Binder workshop: a nanobody against a DUF507 domain-containing protein

The target is a DUF507 domain-containing protein from Chloroflexia, and the binder is a nanobody; each chain is numbered sequentially.

Target sequence: MKLSDARIERIATQIVDMLAERDDVRLQADDAGLLEGVATIMTDELGAEERIDAEAREILEQYRNDIAAGRLDYYELFRKVKSRLVNERKVVL
Starting nanobody, the first running best: QVKLEESGGGLVQAGGSLRLSCAASERGFSLYNMAWFRQAPGAEREFVAVIIPVIDRTYYADSVKGRFTISRDNAKVTVYLQMNNLKREDTAVYFCAVGRDRNGYRRPESYDYWGQGTQVTVSS

Modelled complex:
């Protein structure tokens, strides 16, 4: 996650305030509900990389002995696995 | 649920060739090991070949080394088994399987999803 929770809430507030000021937008939830919704979406999107990194590390546990023996390069495998997971999960980094 | 569909089986003369295909019904298997097993009548299911995409490696049963080649289409979720110089002992139902357990890749128990199989019959 690249942003703190405090910064996410600040950005979410700015987005809600901007939408509330537009004449062509009608908000169907109160400010608290919209703020919570925007902040949740941001938290989930920005946390996606951390979840992908954790999954990649879990996948590579099976190769621990080969990596320790020098037969496989951990960082090369990690980049490859992460790239495949990013593509499959359609995550934007 | 994931579904695997094998195709390309049939009857072939000894010394001939066949190419088996296995297509996964869903994407998301780019990191899964994809393997072929075979089962002759009255026998246990036997490991044939596997492709392990995390490390870009393939492994073969000794009985098929040099004759069979496993490959994968990265753009499609499809694995292939090219079988050359077929022998009568290659006669079996061939099954496609996918799983995540790299260290047990020779064991059927390491595979989570299986196809229904395609018959390969080698005649004299």
């Amino acid at each position: 996650m690249k942003l703190s929770d405090a910064r996410i809430e600040r950005i979410a507030t700015q987005i809600v305030d901007m939408l509330a000021e537009r004449d062509d937008v009608r908000l169907q939830a109160d400010d608290a509900g919209l703020l919570e919704g925007v902040a949740t979406i941001m938290t989930d999107e920005l946390g996606a990389e951390e979840r992908i990194d954790a999954e990649a590390r879990e996948i590579l546990e099976q190769y621990r002995n080969d990596i320790a023996a020098g037969r496989l390069d951990y960082y090369e495998l990690f980049r490859k696995v992460k790239s495949r997971l990013v593509n499959e999960r359609k995550v934007v980094l | 649920q994931v579904k695997l569909e094998e195709s390309g089986g049939g009857l072939v003369q000894a010394g001939g060739s066949l190419r088996l295909s296995c297509a996964a019904s869903e994407r998301g298997f780019s990191l899964y090991n994809m393997a072929w097993f075979r089962q002759a009548p009255g026998a246990e299911r036997e490991f044939v070949a596997v492709i392990i995409p995390v490390i870009d490696r393939t492994y073969y049963a000794d009985s098929v080394k040099g004759r069979f080649t496993i490959s994968r289409d990265n753009a499609k979720v499809t694995v292939y088994l090219q079988m050359n110089n077929l022998k009568r002992e290659d006669t079996a139902v061939y099954f496609c399987a996918v799983g995540r357990d790299r260290n047990g890749y020779r064991r059927p128990e390491s595979y989570d999803y299986w196809g229904q199989g395609t018959q390969v019959t080698v005649s004299s």

Every structure and every outcome below is a computed prediction; nothing here was measured in an assay.

Could Phe29Ile, Pro53Gly and Val54Gln together cost the binder some of its grip on the target? In the starting binder, CDR1 Phe29 only grazes target Glu88. In CDR2, Pro53 makes a backbone hydrogen bond to target Lys80, and Val54 packs against target Tyr63 and Val81.
Prediction: Yes, the grip loosens greatly, and the running best stays. The model finds no reliable placement for this candidate. One likely factor is Gln54, which puts a polar side chain where a greasy one was packed.

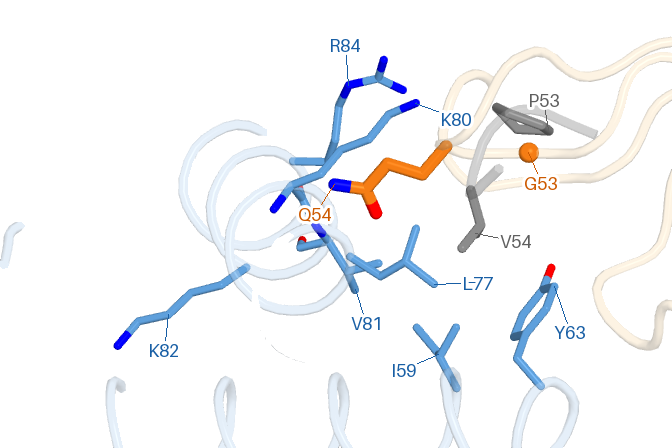
Close-up of Val54Gln and Pro53Gly laid onto the earlier pose, near target Tyr63, Lys80 and Val81, with old side chains gray, new ones orange and target residues blue. These views use one predicted model apiece and draw its polar contacts as dashes; the text follows the consensus of the predictions, so the two can differ.

Classify the effect of Pro53Gly, Arg102Tyr and Asn103Tyr on interface affinity: enhancing, neutral, or detrimental? Pro53 holds its backbone bond to target Lys80. In CDR3, Arg102 packs on target Tyr63, pairs its charge with Asp66 and makes a backbone hydrogen bond to Gln62, while the Asn103 side chain bonds to the backbone of Gln62.
Prediction: Neutral, so the running best stays. Gly53 now makes its backbone bond to target Arg84. Tyr102 keeps the Tyr63 packing and the backbone bond to Gln62, with a hydrogen bond to Asp66 replacing the salt bridge. Tyr103 makes only light contact. The gains and losses probably offset each other.

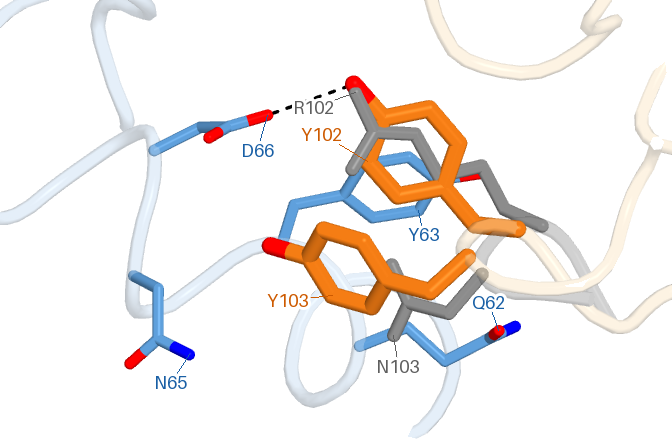
Close-up of Arg102Tyr and Asn103Tyr beside target Gln62, Tyr63, Asn65 and Asp66.

Does the trio Gly28Ala, Leu31Phe and Pro53Leu improve binding to the target? In CDR1, Gly28 lies lightly against target Glu88 and Leu31 packs on Val81, Arg84 and Leu85. Pro53 makes its backbone bond to Lys80.
Prediction: No, it makes binding much worse, and the running best stays. The modelled complex is too uncertain to read contacts from, so the cause can't be assigned to any one change.

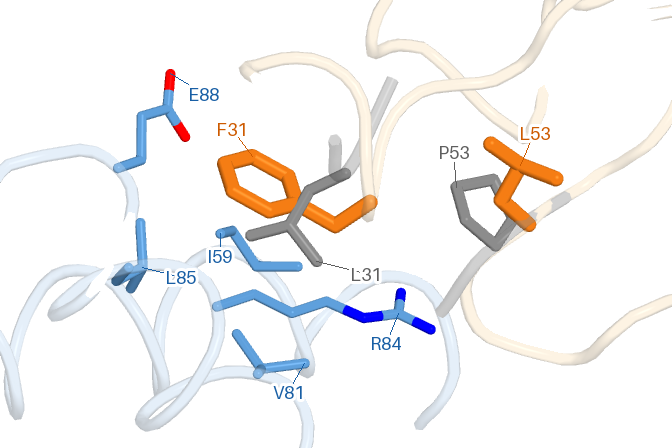
Close-up of Leu31Phe and Pro53Leu near target Ile59, Val81, Arg84, Leu85 and Glu88.

Comment on whether Asp56Tyr, Arg100Leu and Asp101Tyr favor or disfavor binding to the target. CDR2 Asp56 forms a salt bridge with target Lys80. In CDR3, Arg100 makes a backbone hydrogen bond to Gln62, and Asp101 sits at the edge of that same residue.
Prediction: They strongly disfavor binding, and the running best stays. No dependable pose emerges. All three changes remove a charge, and losing Asp56 may leave target Lys80 without its partner.

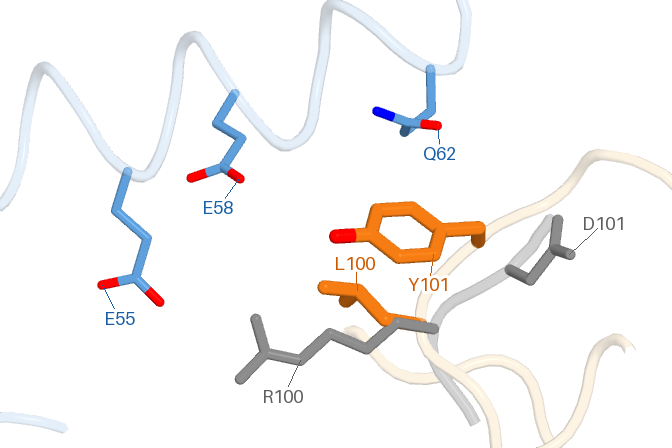
Close-up of Arg100Leu and Asp101Tyr near target Glu55, Glu58 and Gln62.

Is the set Ser30Thr, Arg102Tyr and Asn103Tyr a gain-of-affinity substitution? CDR1 Ser30 makes backbone hydrogen bonds to target Arg84 and Glu88, plus a side-chain bond to Glu88. Arg102 packs on Tyr63 and pairs with Asp66; Asn103 bonds to the backbone of Gln62.
Prediction: Yes, affinity improves, and this candidate becomes the running best. Thr30 makes only light contact. Tyr102 packs on Tyr63, and Tyr103 packs on Tyr63, Asn65 and Asp66 while its side chain bonds to the Asp66 backbone. The two aromatic rings probably suit target Tyr63, though the share owed to Thr30 is unknown.

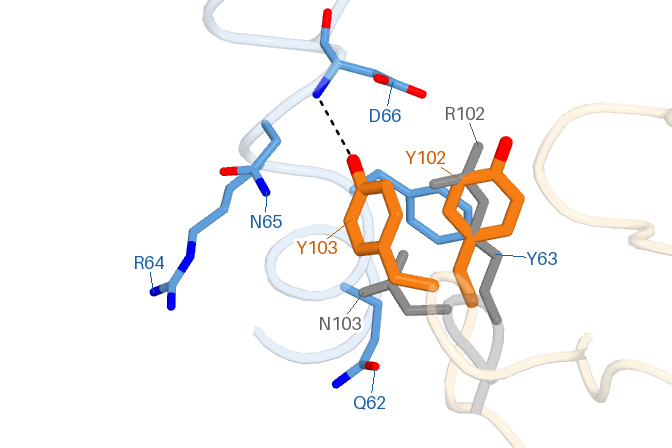
Close-up of Asn103Tyr and Arg102Tyr with target Gln62, Tyr63, Arg64, Asn65 and Asp66.

Identify the impact of Asp56Tyr, Tyr102Ile and Tyr103Ile on the binding strength of this binder. Asp56 holds its salt bridge with target Lys80, and the two CDR3 tyrosines have the contacts just described.
Prediction: Binding strength decreases sharply, and the running best stays. The binder can't be placed with confidence. Isoleucine has neither an aromatic ring nor a hydroxyl, so it probably can't replace what the tyrosines do.

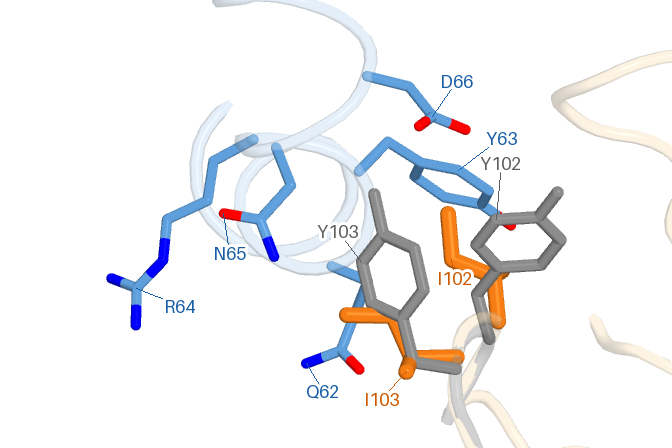
Close-up of Tyr103Ile and Tyr102Ile laid onto the earlier pose, by target Gln62, Tyr63, Asn65 and Asp66.

Could Leu31Phe, Val54Ser and Tyr102Asn cost the binder some of its grip on the target? Leu31 packs on target Val81, Arg84 and Leu85, Val54 on Tyr63 and Val81, and Tyr102 on Tyr63.
Prediction: Yes, the grip loosens greatly, and the running best stays. The model offers no credible pose. Ser54 and Asn102 are both smaller and more polar than what they replace, which probably weakens packing around target Tyr63.

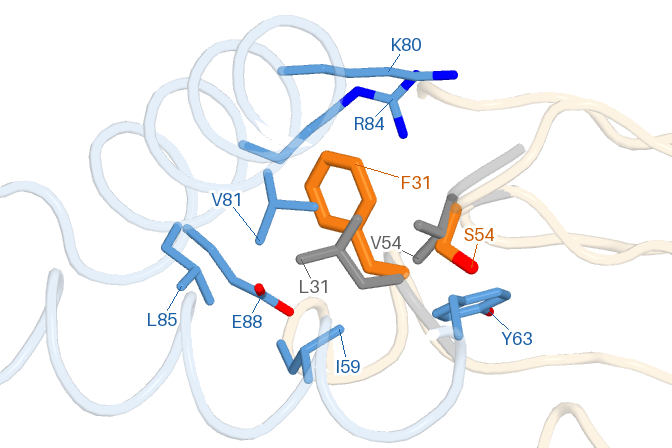
Close-up of Val54Ser and Leu31Phe laid onto the earlier pose, near target Tyr63, Val81, Arg84 and Leu85.

Classify the effect of Arg27Ile, Tyr102Arg and Tyr103Lys on interface affinity: enhancing, neutral, or detrimental? CDR1 Arg27 lies close to target Glu88 without firm contact. Tyr102 packs on Tyr63, and Tyr103 packs on Tyr63, Asn65 and Asp66.
Prediction: Strongly detrimental, so the running best stays. Its pose can't be trusted. Lys103 could in principle attract the acidic Asp66, but it gives up the aromatic ring, which probably matters more.

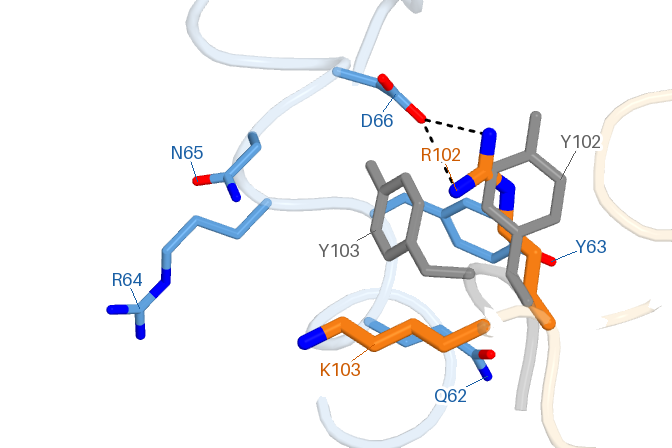
Close-up of Tyr103Lys and Tyr102Arg near target Gln62, Tyr63, Arg64, Asn65 and Asp66.

Does the trio Leu31Ile, Ile52Trp and Tyr102His improve binding to the target? Leu31 packs on target Val81, Arg84 and Leu85, while CDR2 Ile52 and CDR3 Tyr102 both pack on Tyr63.
Prediction: No, it's roughly neutral, and the running best stays. Ile31 packs on Ile59, Arg84 and Leu85. Trp52 only skims Tyr63, while His102 packs on Gln62 and Tyr63 and adds a backbone bond to Gln62. Elsewhere, Arg100 loses its salt bridge with Glu55, but Gly28 and Thr30 gain backbone bonds, so the effects plausibly cancel.

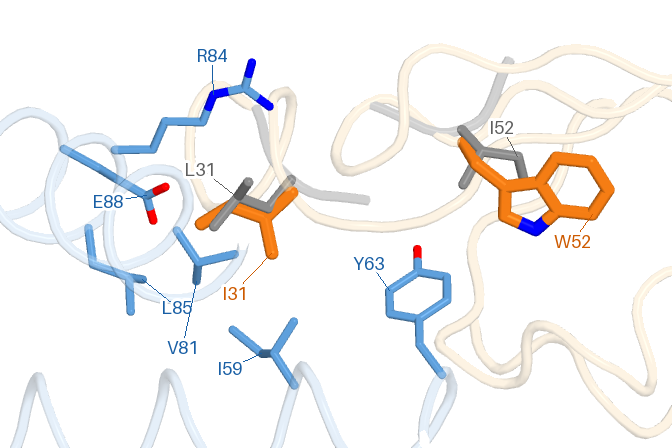
Close-up of Leu31Ile and Ile52Trp beside target Ile59, Tyr63, Val81, Arg84 and Leu85.

Comment on whether Asn33Val, Ile52Trp and Arg100Tyr favor or disfavor binding to the target. CDR1 Asn33 touches target Tyr63 lightly, and Ile52 packs on it. Arg100 forms a salt bridge with Glu55 and packs on Ile59.
Prediction: They strongly disfavor binding, and the running best stays. No clear pose results. Tyr100 lacks the positive charge that faced target Glu55, a possible contributor.

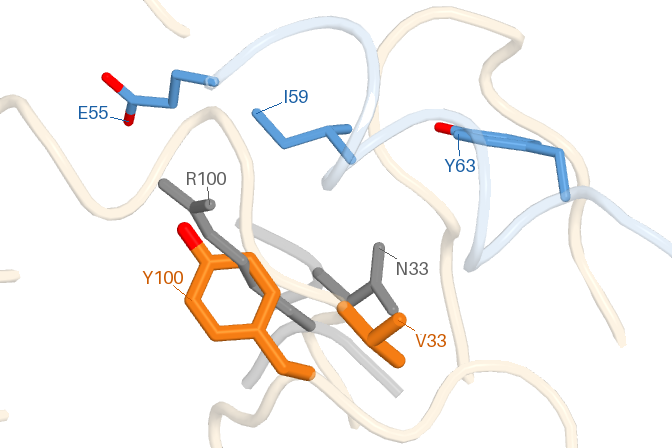
Close-up of Arg100Tyr and Asn33Val near target Glu55, Ile59 and Tyr63.

Is the set Ile55Phe, Arg57Leu and Tyr103Trp a gain-of-affinity substitution? In CDR2, Ile55 packs on target Tyr63, Leu72 and Leu77, and Arg57 brushes Leu72. Tyr103 packs on Tyr63, Asn65 and Asp66 and bonds to the Asp66 backbone.
Prediction: No, it reduces affinity severely, and the running best stays. The modelled placement is unreliable. Trp103 is aromatic but bulkier and without the tyrosine hydroxyl, so it may not serve equally well.

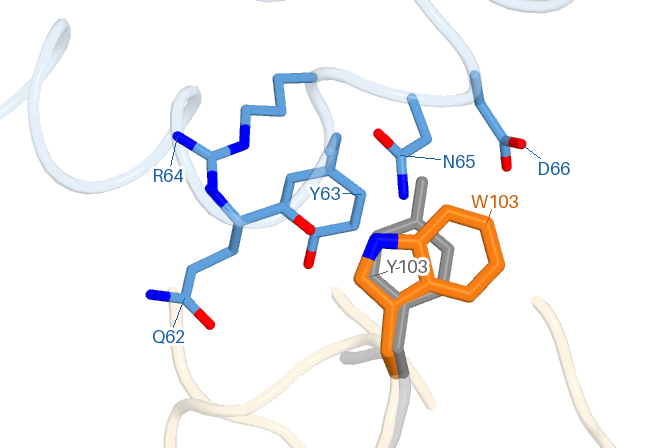
Close-up of Tyr103Trp laid onto the earlier pose, near target Gln62, Tyr63, Asn65 and Asp66.

Identify the impact of Asn33Gln, Asp101Val and Tyr102Phe on the binding strength of this binder. Asn33 has slight contact with target Tyr63, Asp101 has slight contact with Gln62, and Tyr102 packs on Tyr63.
Prediction: Binding strength decreases, and the running best stays. Gln33 has no lasting contact and Val101 still only grazes Gln62, yet Phe102 packs on both Gln62 and Tyr63. Val54 loses Val81, and Arg100 loses its salt bridge with Glu55. These contacts don't show which change does the damage.

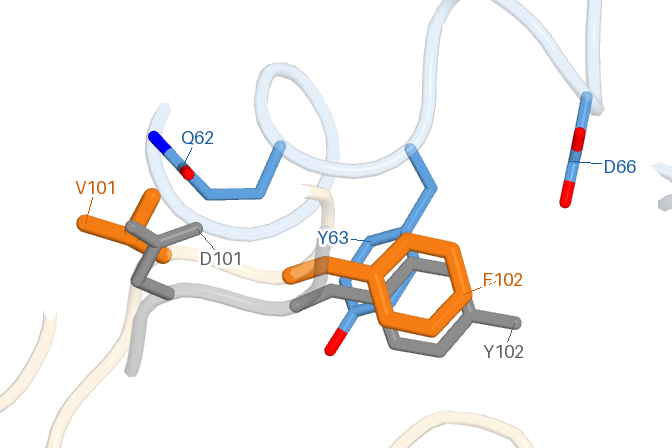
Close-up of Tyr102Phe and Asp101Val near target Gln62, Tyr63 and Asp66.

Could Phe29Leu, Leu31Val and Asp101Glu cost the binder some of its grip on the target? Phe29 has no stable target contact, Leu31 packs on Val81, Arg84 and Leu85, and Asp101 borders Gln62.
Prediction: No, the grip stays about as before, and so does the running best. Leu29 gains a backbone bond to Glu88, Val31 packs on Ile59, Arg84 and Leu85, and Glu101 is little different from Asp101. Arg100 loses Glu55 while Asp56 gains a salt bridge with Arg84. The swaps keep greasy residues greasy and the acid acidic, which probably explains the small effect.

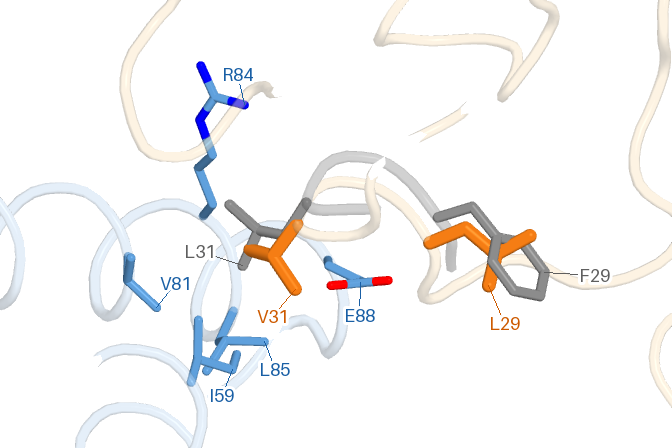
Close-up of Leu31Val and Phe29Leu near target Ile59, Val81, Arg84, Leu85 and Glu88.

Classify the effect of Leu31Tyr, Ile52Ser and Pro53Gly on interface affinity: enhancing, neutral, or detrimental? Leu31 packs on target Val81, Arg84 and Leu85, Ile52 packs on Tyr63, and Pro53 makes its backbone bond to Lys80.
Prediction: Enhancing, and this candidate becomes the running best. Tyr31 packs on Ile59, Val81, Arg84, Leu85 and Glu88, with a hydrogen bond to Glu88 and a backbone bond to Gln62. Ser52 barely reaches Tyr63, while Gly53 makes a backbone bond to it. Salt bridges from Asp56 to Lys80 and Arg100 to Glu55 disappear. Tyr31, both aromatic and polar, is the likeliest source of the gain, but the changes came together.

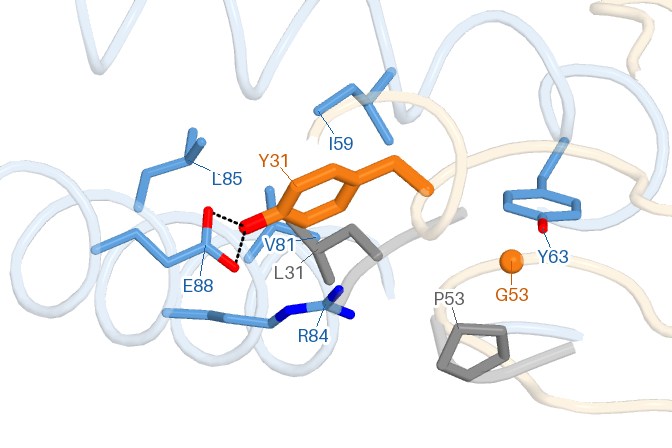
Close-up of Leu31Tyr and Pro53Gly near target Ile59, Tyr63, Val81, Arg84, Leu85 and Glu88.

Does the trio Arg27His, Tyr31Val and Tyr102Leu improve binding to the target? Arg27 now packs on target Glu88, Tyr31 makes the broad contacts just listed, and Tyr102 packs on Gln62 and Tyr63.
Prediction: No, it makes binding far worse, and the running best stays. His27 still packs on Glu88, but Val31 keeps only Ile59, Arg84 and Leu85, and Leu102 loses Tyr63. Losing two tyrosines, with their rings and hydroxyls, is the probable cause.

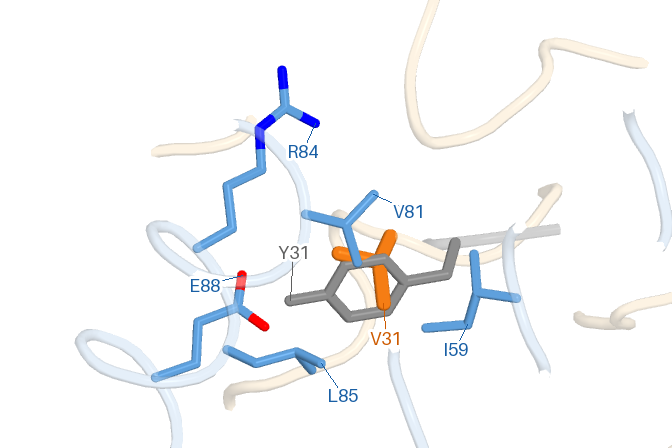
Close-up of Tyr31Val near target Ile59, Val81, Arg84, Leu85 and Glu88.

Comment on whether Ile55Thr, Arg57Gly and Tyr103Leu favor or disfavor binding to the target. Ile55 packs on target Tyr63, Leu72 and Leu77, and Arg57 lightly meets Asp66 and Leu72. Tyr103 packs on Tyr63, Asn65 and Asp66 and hydrogen-bonds to the latter two.
Prediction: They strongly disfavor binding, and the running best stays. The pose is too doubtful to interpret. Leu103 can't make side-chain hydrogen bonds, a likely part of the loss.

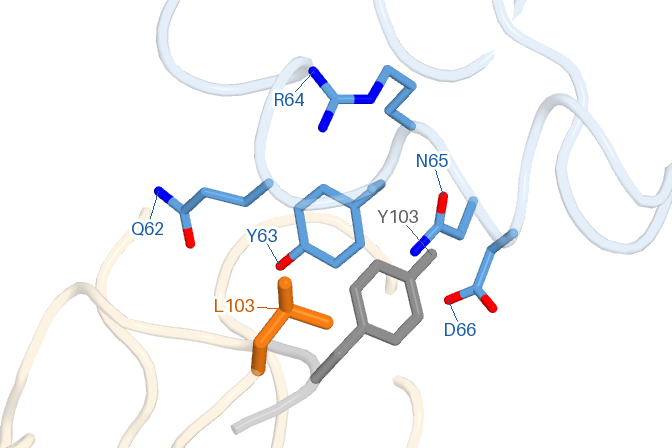
Close-up of Tyr103Leu near target Gln62, Tyr63, Arg64, Asn65 and Asp66.

Is the set Tyr32Phe, Ser52Ala and Gly53Asn a gain-of-affinity substitution? CDR1 Tyr32 packs on target Ile59 and Gln62, Ser52 scarcely meets Tyr63, and Gly53 makes a backbone bond to Tyr63.
Prediction: No, it reduces affinity, and the running best stays. Phe32 keeps the same packing, Ala52 has no steady contact, and Asn53 loses the bond to Tyr63 and only grazes Arg84. That lost bond may contribute.

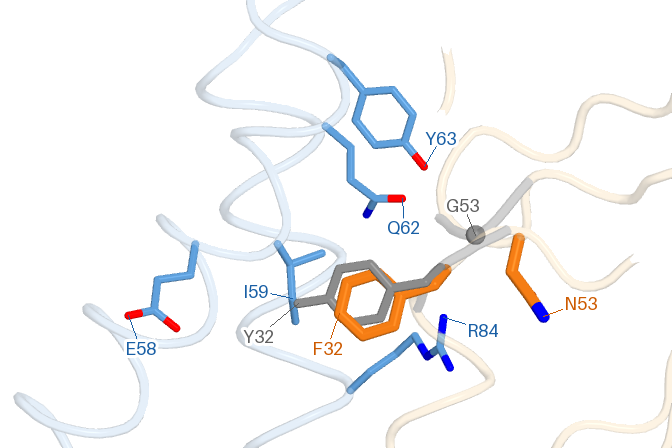
Close-up of Tyr32Phe and Gly53Asn near target Glu58, Ile59, Gln62, Tyr63 and Arg84.

The overall best is therefore the candidate that brought in Tyr31, Ser52 and Gly53 on top of Thr30, Tyr102 and Tyr103. It is predicted to bind far better than the starting nanobody, with moderate confidence in its modelled interface.
Final nanobody: QVKLEESGGGLVQAGGSLRLSCAASERGFTYYNMAWFRQAPGAEREFVAVISGVIDRTYYADSVKGRFTISRDNAKVTVYLQMNNLKREDTAVYFCAVGRDYYGYRRPESYDYWGQGTQVTVSS

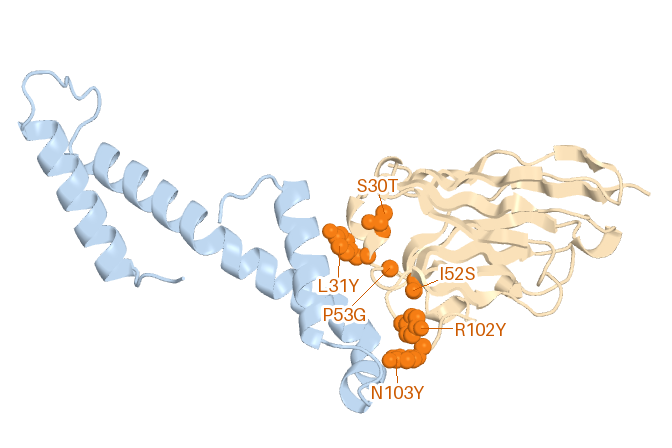
The whole final complex, with the target pale blue, the binder pale orange and the side chains that differ from the start as orange spheres.

What does this target want from a binder? The predictions favor tyrosine at three binder positions. Tyr31 covers target Ile59, Val81, Arg84 and Leu85 and reaches Glu88; Leu, Ile and Val are workable there in the earlier design, but Val in place of Tyr is part of a steep loss. Tyr103 meets Tyr63, Asn65 and Asp66, and every candidate replacing it with Ile, Lys, Trp or Leu falls far behind. Tyr102 packs on Gln62 and Tyr63; His appears in a neutral candidate, while Phe, Ile, Asn, Arg and Leu appear only in losing ones.

In CDR2, the predictions favor keeping greasy Val54 and Ile55 against Tyr63, Val81, Leu72 and Leu77, and Gly53 for its backbone bond. Polar swaps at 54 and 55, and Phe at 55, are best avoided. So is removing the charge of Asp56 or Arg100, even though their salt bridges shift between candidates. Most changes were tested in groups, so these are leanings to test one at a time, not settled rules.